The target, a DinB superfamily protein from a Chloroflexota bacterium: MANDEHHPQNAMSTEARSSVEEQARNDGTSDWTSLLARALTVRESWDHAAAELEESDAPSGPNDGPWSAWHVLNHVGGLAARAGEHLQAMTANGAVRQISPKEHWLGDEKSFAAVRSGAISGWDEFIGAITAATIAQAQEGSATHPAFGSFNPREFVALTLWHVGDHARQLRELRGLSEGENPGDSAGDLGRRRQTAH

The starting binder, a nanobody: QVQLQESGGGLVQAGGSLRLSCAASGSTLEDYSVGWYRQAPGKEREQVAGIPADDFTNYADSVKGRFTISRDNDTVYLQMNSLKPEDTAVYYCAASPFDGPSRRDYWDYWGQGTQVTVSS

Predicted complex (target, then binder):
């Protein structure tokens, strides 16, 4: 059945959030090499979506949000950079981290060129932290999300890939490219893995 | 568990103003991305404004310059100026711990809605 329920007026809908959380926890059993391969695939989708963006590509029309390309680049740049910092601290030192959504932006005074460059740098930091975990003996640590609780490092990567993957899909839609799957959504990975094993 | 409640709707003449409020019970909205959506009769629900946890606001083209979203710790507001009959709709607030969800079905919490009617 199509989801025609717009979240009950007097109740919190936990099904969507629970599904994303369950997916991240299931994916937390992945080894670091597999997580890196997934991250590079999501990055490739992001890079393709971002390749020809110009400042004039502000959103207009019927998408679900009024975000412009500037907003998406600004947000993902901050998000990816912070995720890289959290992951490095967890895997290098076993640190306990607090995820702060307020730090998931590059800044409000950035030019379009600056947010484009910042998104590249943020992705480089995130991929670099995952890469380091494949090379060195990664420690555990944890990252606490305000809504979902604590994640180990691999679960944290999986959650982050879902989040940045959604924004890669968002950029594709802003450009009028194919309507899409979230490249970070591993629910399709179970189906894709099953189908590719045919 | 978060429950959202909108207030401030009503009947107003074209050119008038209204201020909507969105408040949470059981938690604070401080760390949440909040969006205002509206649904006119016979139309799809659309986002008119958003304010992520870091307060980088965004607006639909149809309301830019007329509507202002803001946050006061636990409460999010939508100031609606220069109202037009086309703004007539039920207005909903929605919240998510993810910054700027790209799809309507990614918002975790929704209010009951408040009616705004703009007469000519």
């Amino acid at each position: 059945m199509a989801n025609d329920e717009h979240h009950p007026q007097n109740a919190m809908s936990t099904e969507a959030r629970s599904s994303v959380e369950e997916q991240a926890r299931n994916d937390g059993t992945s080894d670091w090499t597999s997580l890196l391969a997934r991250a590079l695939t999501v990055r490739e989708s992001w890079d393709h979506a971002a390749a020809e963006l110009e400042e004039s590509d502000a959103p207009s029309g019927p998408n679900d949000g009024p975000w412009s390309a500037w907003h998406v680049l600004n947000h993902v740049g901050g998000l990816a950079a912070r995720a890289g910092e959290h992951l490095q601290a967890m895997t290098a030192n076993g640190a306990v981290r607090q995820i702060s959504p307020k730090e998931h932006w590059l800044g409000d005074e950035k030019s379009f060129a600056a947010v484009r460059s910042g998104a590249i740098s943020g992705w480089d930091e995130f991929i670099g932290a995952i890469t380091a975990a494949t090379i060195a003996q990664a420690q555990e640590g944890s990252a606490t999300h305000p809504a979902f609780g604590s994640f180990n490092p691999r679960e944290f990567v999986a959650l982050t890939l879902w989040h940045v993957g959604d924004h890669a899909r968002q950029l594709r839609e802003l450009r009028g490219l194919s309507e899409g799957e979230n490249p970070g959504d591993s629910a399709g990975d179970l189906g894709r893995r099953r189908q590719t094993a045919h | 568990q978060v429950q959202l409640q909108e207030s401030g709707g009503g009947l107003v003449q074209a050119g008038g103003s209204l201020r909507l409020s969105c408040a949470a019970s059981g938690s604070t909205l401080e760390d949440y991305s909040v969006g205002w959506y509206r649904q006119a009769p016979g139309k799809e629900r659309e986002q008119v404004a958003g304010i992520p946890a870091d307060d980088f606001t965004n607006y639909a083209d149809s309301v830019k310059g007329r509507f202002t979203i803001s946050r006061d710790n636990d409460t999010v507001y939508l100031q609606m100026n220069s109202l037009k009959p086309e703004d007539t709709a039920v207005y909903y607030c929605a919240a998510s711990p993810f910054d700027g969800p790209s799809r309507r079905d990614y918002w975790d919490y929704w209010g009951q809605g408040t009616q705004v009617t703009v007469s000519s």

The site combined target helices bearing Arg17, His75, Lys102, Trp162 and His163 with loops bearing Trp67 and Trp105 and a strand bearing Phe148. The binder's CDR2 loop lay against target Trp105, while CDR3 placed Phe98 among target Val20, Phe148, Leu159, Trp162 and His163. Numbering runs sequentially along each chain and follows no antibody scheme. All structures and binding effects here were computed, and none was measured.

## Round 1: positions 54 and 100

For the variant with binder Asp54 to Gly and Gly100 to Leu, predicted affinity improved. Gly100 had only grazed target Trp67 and His167, whereas leucine settled against target Trp162 and His163. Position 54 gave up most of its contact with target Lys102 and Trp105. Covering aromatic surface with a nonpolar side chain may have helped, though neither mutation was tested alone. Both were carried forward.

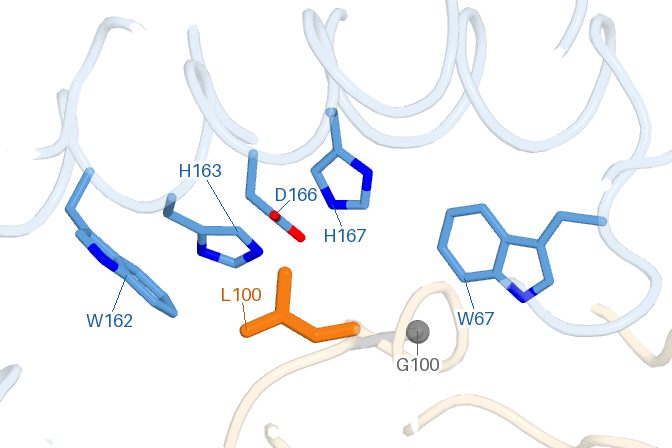
Binder Gly100 to Leu, with the old residue in gray, the new in orange, and target Trp67, Trp162, His163 and His167 in blue. These views use one predicted model apiece and draw its polar contacts as dashes; some don't hold up in repeat predictions, and the text doesn't count them.

## Round 2: positions 52 and 108

Where binder Pro52 to Leu and Asp108 to Tyr were made, modelled affinity climbed. Leu52 kept proline's contact with target Trp105 and also reached Trp67. Tyr108 stayed against target Arg17 and added Phe148. The pose shifted, and binder Tyr109 lost its hydrogen bond to target Arg17. Broader packing against aromatic rings plausibly outweighed that loss, and both mutations entered the running best.

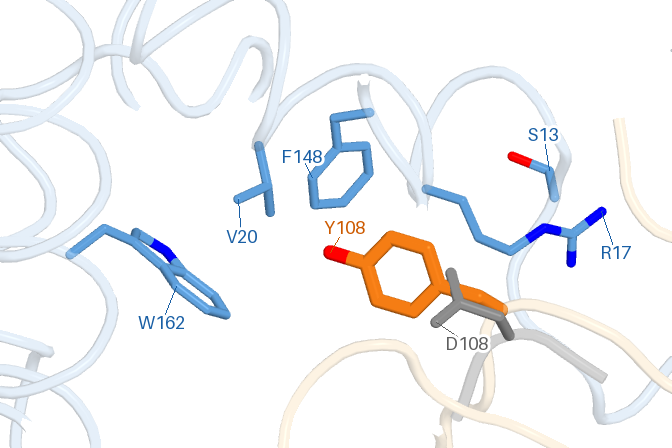
Binder Asp108 to Tyr, beside target Arg17, Val20 and Phe148.

## Round 3: positions 32 and 57

Changing binder Tyr32 to Leu and Thr57 to His seemed to hurt predicted binding badly. Tyr32 had rested on target Ala147, and Thr57 had hydrogen-bonded to target Asp64. Neither replacement found a lasting partner, perhaps because leucine lacked the reach and histidine the geometry. Binder Pro101 also left target Gln170. The pair was discarded.

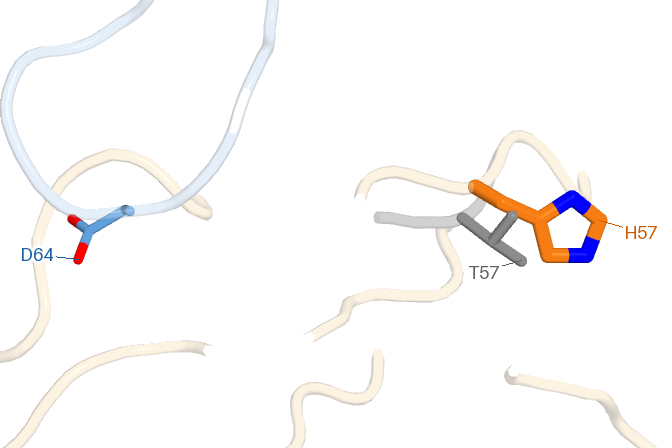
Binder Thr57 to His, beside target Asp64.

## Round 4: positions 30 and 56

With binder Glu30 to Thr and Phe56 to Tyr, computed affinity improved. Thr30 still touched target Lys102 but could not keep glutamate's salt bridge. Tyr56 preserved the ring's contacts with target Trp70, His71, Trp105 and Asp108, and added a hydrogen bond to that aspartate. A hydroxyl suits a neighboring carboxylate, which may explain part of the gain. Binder Leu100 also picked up contact with target His163. Both mutations were kept.

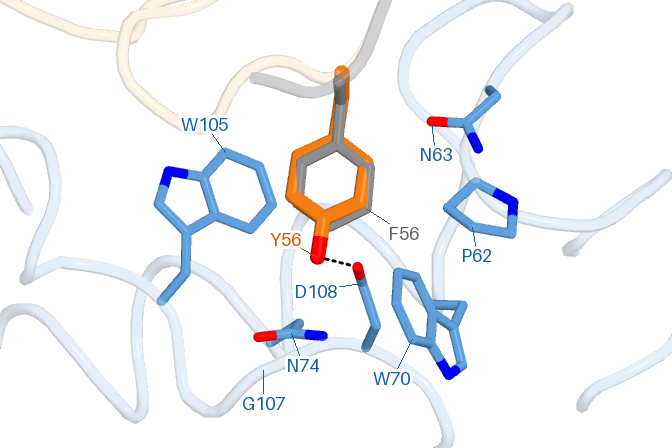
Binder Phe56 to Tyr, near target Trp70, Trp105 and Asp108.

## Round 5: positions 53 and 56

Where binder Ala53 to Gln and Tyr56 to Gly were introduced, predicted affinity fell steeply. Ala53 had touched target Pro101, and Tyr56 had bridged target Trp70, His71, Trp105 and Asp108. The variant could not be placed reliably, so its contacts were unknown. Losing the ring was a likely cost, and glutamine may have been too bulky. The running best stood.

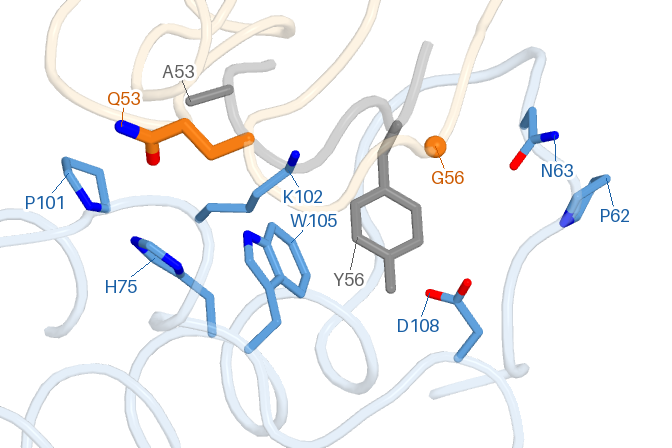
Binder Tyr56 to Gly and Ala53 to Gln, with target Pro101, Trp105 and Asp108.

## Round 6: positions 52 and 57

The binder mutations Leu52 to Tyr and Thr57 to Ile appeared to do considerable harm to modelled binding. Leu52 had touched both target Trp67 and Trp105, but tyrosine kept only Trp67. Ile57 gained contact with target Asp64 and a backbone hydrogen bond to Asn63, where threonine by now had no stable partner. However, the pose moved, separating binder Tyr32, Asp99 and Pro101 from target Ala147, His75 and Gln170, respectively. Those losses probably outweighed the local gain, and neither mutation was kept.

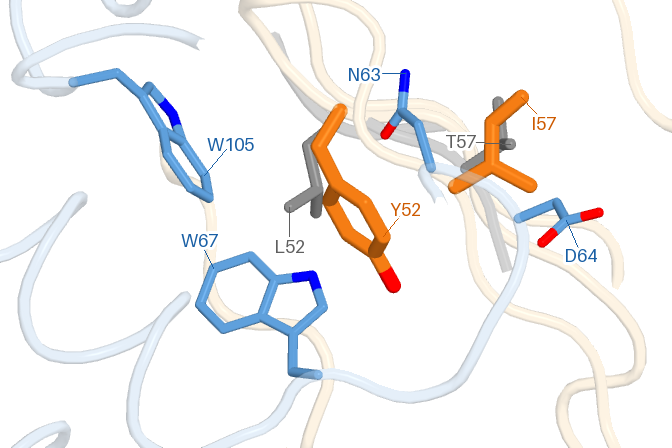
Binder Thr57 to Ile and Leu52 to Tyr, with target Asn63, Asp64, Trp67 and Trp105.

## Round 7: positions 31, 100 and 108

For the variant with binder Asp31 to Asn, Leu100 to Pro and Tyr108 to His, expected affinity declined sharply. Asn31 kept target Pro146 but lost target Pro101. Pro100 lay against target Trp67 and His167, without leucine's reach to Trp162, His163 and Asp166. His108 retained target Arg17 but lost Phe148. Packing thinned at all three positions, so no single mutation could be blamed. All were dropped.

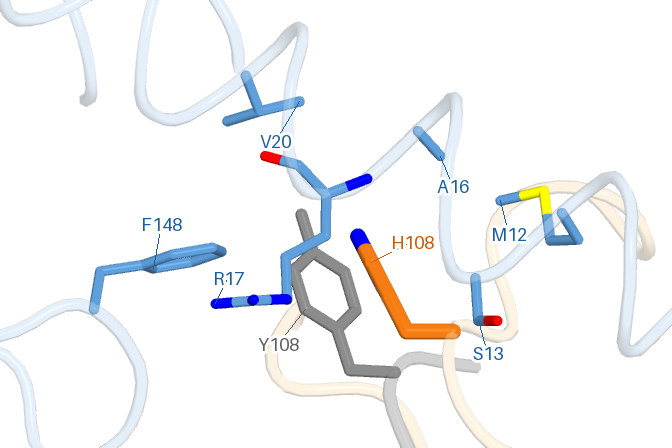
Binder Tyr108 to His, near target Arg17, Val20 and Phe148.

## Round 8: positions 98 and 105

With binder Phe98 to His and Asp105 to Phe in place, computed affinity plunged. No trustworthy pose emerged. Phe98 had filled the largely nonpolar pocket around target Val20, Phe148, Leu159 and Trp162, which a smaller, more polar ring would probably suit poorly. Asp105 had made no consistent contact, but its replacement could also have contributed. The running best was unchanged.

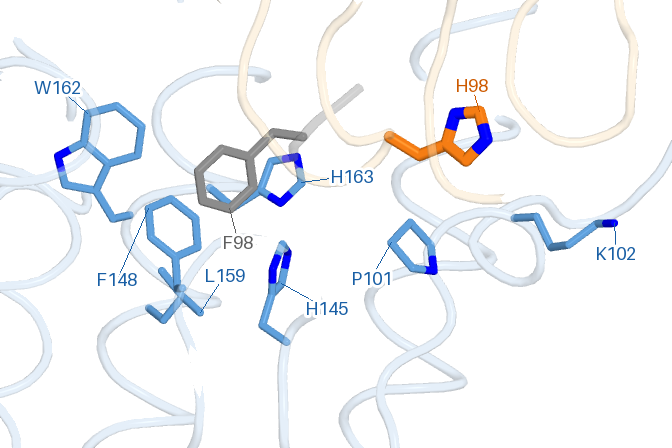
Binder Phe98 to His, among target Phe148, Leu159, Trp162 and His163.

## Round 9: positions 56 and 108

Changing binder Tyr56 to Met and Tyr108 to Phe seemed to weaken predicted binding greatly. Methionine still lay against target Trp70, Trp105 and Asp108, but lost His71 and the hydrogen bond to that aspartate. Phe108 kept tyrosine's partners and added target Ala16. Elsewhere, some contacts formed while others along target Pro146 to Phe148 disappeared. The missing ring and hydroxyl at binder position 56 offered one plausible explanation. Both mutations were set aside.

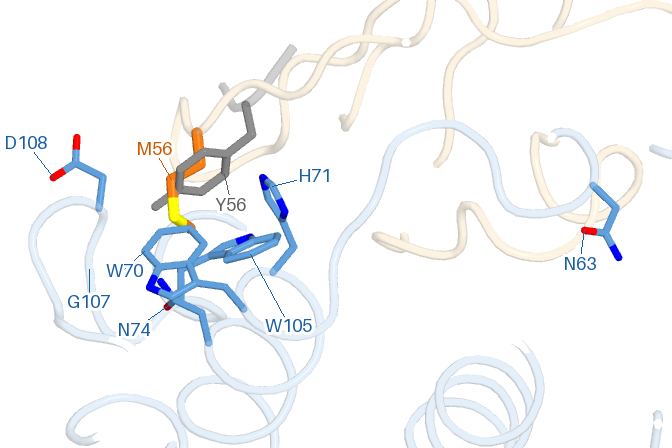
Binder Tyr56 to Met, near target Trp70, His71, Trp105 and Asp108.

## Round 10: positions 100 and 103

For the binder carrying Leu100 to Pro and Arg103 to Ser, modelled affinity declined steeply. Serine replaced a like-charge approach to target Arg169 with hydrogen bonds to Arg169 and Glu173, which looked favorable. Proline, however, lost leucine's packing against target Trp162, His163, Asp166 and His167. Neighboring binder Asp99 lost backbone hydrogen bonds to target His75 and His163, suggesting that proline distorted the loop. The pair was not kept.

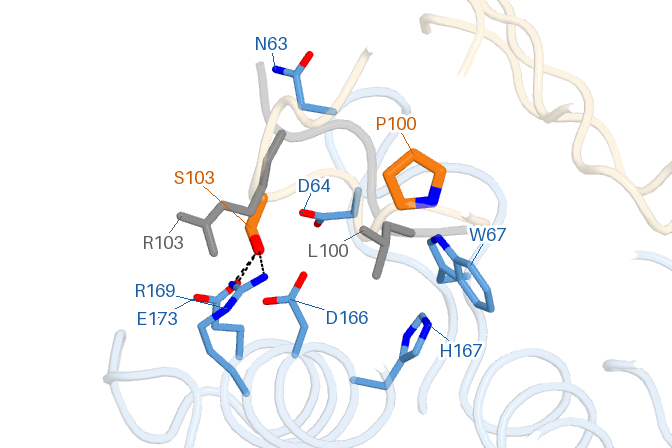
Binder Leu100 to Pro and Arg103 to Ser, with target Trp67, His167, Arg169 and Glu173.

## Round 11: positions 53 and 56

Where binder Ala53 to Val and Tyr56 to Pro were made, predicted affinity dropped far below the running best. The variant's placement was too uncertain to read contacts from. Proline could hardly reproduce tyrosine's aromatic packing or its hydrogen bond to target Asp108, while valine's effect beside target Pro101 remained unresolved. Neither mutation went forward.

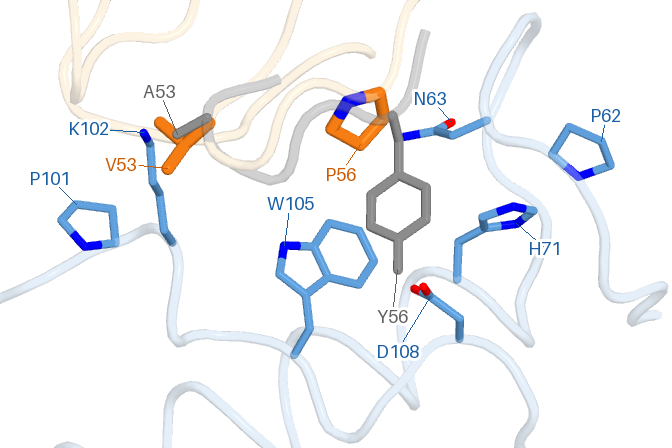
Binder Tyr56 to Pro and Ala53 to Val, with target Pro101, Trp105 and Asp108.

## Round 12: positions 53, 55 and 105

The binder mutations Ala53 to Thr, Asp55 to Gly and Asp105 to Asn seemed to help computed binding. Alanine had simply touched target Pro101. Threonine also reached target Lys102 and hydrogen-bonded to target Trp105 and the Pro101 backbone, as a small hydroxyl-bearing residue can. Binder positions 55 and 105 had no persistent contacts before or after, though removing their charges may have mattered.

The pose shifted, and binder Asp31 gained hydrogen bonds to target Ser100 and the Lys102 backbone. Binder Tyr32 and Tyr106 left target Ala147 and Asp166, respectively. All three mutations joined the running best, with the credit undivided.

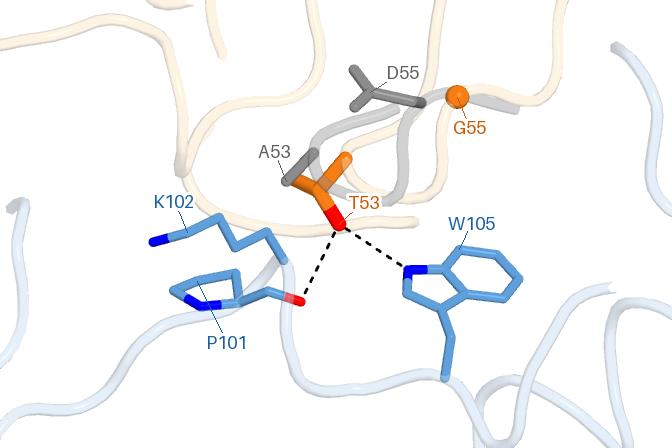
Binder Ala53 to Thr and Asp55 to Gly, with target Pro101, Lys102 and Trp105.

## Round 13: positions 100 and 108

For the variant with binder Leu100 to Tyr and Tyr108 to Asp, expected affinity declined greatly. Leucine had nestled against target His163, Asp166 and His167, whereas tyrosine only brushed Trp67 and His167, perhaps fitting the space poorly. Binder Asp108 formed a salt bridge with target Arg17 but lost Phe148. The pose changed, and binder Arg104 lost its salt bridge to target Glu173. The running best stayed.

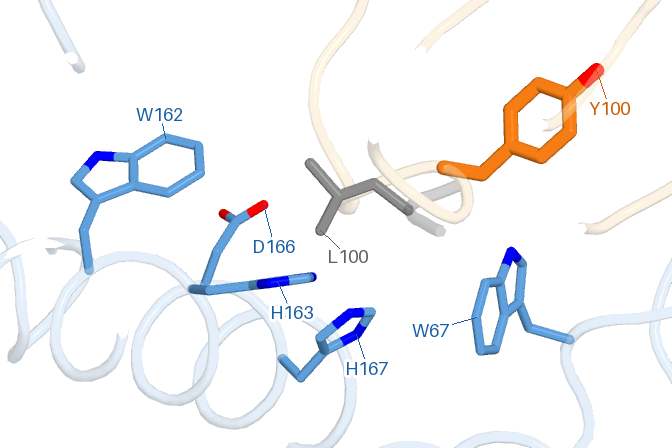
Binder Leu100 to Tyr, near target Trp67, His163, Asp166 and His167.

## Round 14: positions 52 and 108

Where binder Leu52 to Ala and Tyr108 to Asp were combined, modelled affinity fell sharply. Alanine kept target Trp105 but no longer reached Pro66 or Trp67. Aspartate again traded packing against target Arg17 and Phe148 for a salt bridge to that arginine, and the pose moved. The charge pair apparently could not make up for shrinking both side chains. Both mutations were discarded.

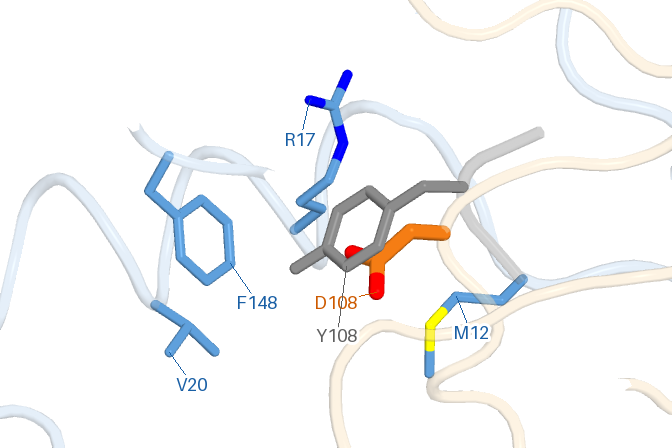
Binder Tyr108 to Asp, beside target Arg17 and Phe148.

## Round 15: positions 52 and 106

Changing binder Leu52 to Met and Tyr106 to Trp seemed to hurt predicted binding. Methionine retained leucine's partners, target Pro66, Trp67 and Trp105. Trp106 kept target Met12 but lost Val20 and Trp162, so the larger ring may not have fitted where tyrosine sat. Binder Asp99 also lost its backbone hydrogen bond to target His75. The pair was not adopted.

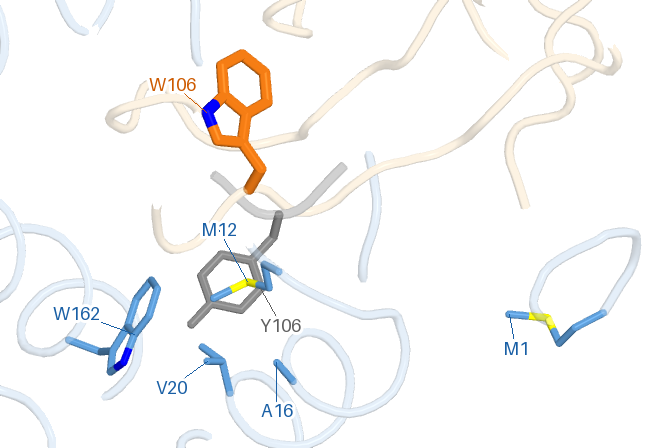
Binder Tyr106 to Trp, near target Met12, Val20 and Trp162.

## Round 16: positions 53, 54 and 56

With binder Thr53 to Ala, Gly54 to Asp and Tyr56 to Phe, computed affinity declined severely. No dependable pose was obtained. The mutations removed hydroxyls from residues that had hydrogen-bonded to target Pro101, Trp105 and Asp108, and put a negative charge near that aspartate. Either effect could have contributed, but the starting binder had accommodated all three residues, so context probably mattered too. The running best was retained.

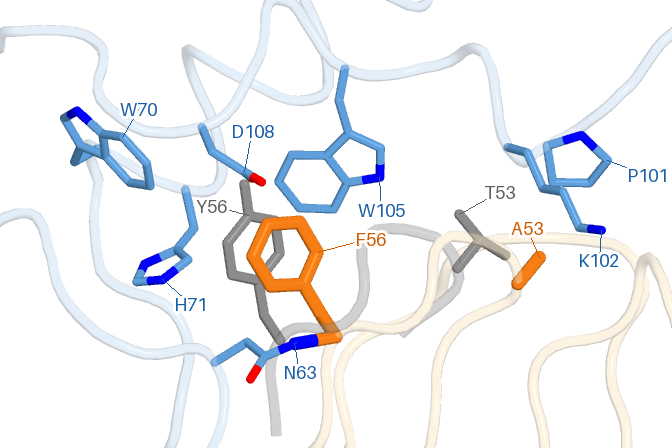
Binder Tyr56 to Phe and Thr53 to Ala, with target Trp70, Pro101, Trp105 and Asp108.

## The resulting design

The overall best came from round 12 and was predicted to bind far better than the start, with a confidently modelled interface.

Its sequence: QVQLQESGGGLVQAGGSLRLSCAASGSTLTDYSVGWYRQAPGKEREQVAGILTGGYTNYADSVKGRFTISRDNDTVYLQMNSLKPEDTAVYYCAASPFDLPSRRNYWYYWGQGTQVTVSS

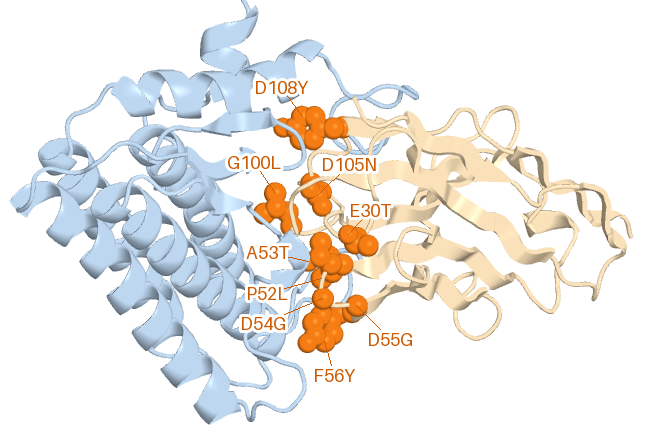
The whole final complex, with the target in pale blue, the binder in pale orange and side chains that differ from the start as orange spheres.

## What the predictions favored

In CDR2, the predictions favored a medium-sized aliphatic residue, Leu52, against target Pro66, Trp67 and Trp105. Beside it they favored residues that both packed and hydrogen-bonded: small Thr53 at target Pro101 and Trp105, and aromatic Tyr56 at target Trp70, His71 and Asp108. In CDR1, binder Asp31 supplied polar contacts to target Ser100 and Lys102.

In CDR3, they favored Phe98 in the nonpolar pocket, Leu100 against target His163 and His167, Tyr106 against target Val20 and Trp162, and Tyr108 spanning target Arg17 and Phe148. Binder Asp99 added hydrogen bonds, and binder Arg103 and Arg104 paired with acidic target residues, including Glu173 and Glu179.

Because mutations always came in groups, these preferences remained inferences. The predictions disfavored variants that removed the ring at binder position 56, made 98 polar, put proline or tyrosine at 100, enlarged 106, or replaced leucine at 52. Above all, they argued against giving up broad packing for an extra salt bridge or hydrogen bond.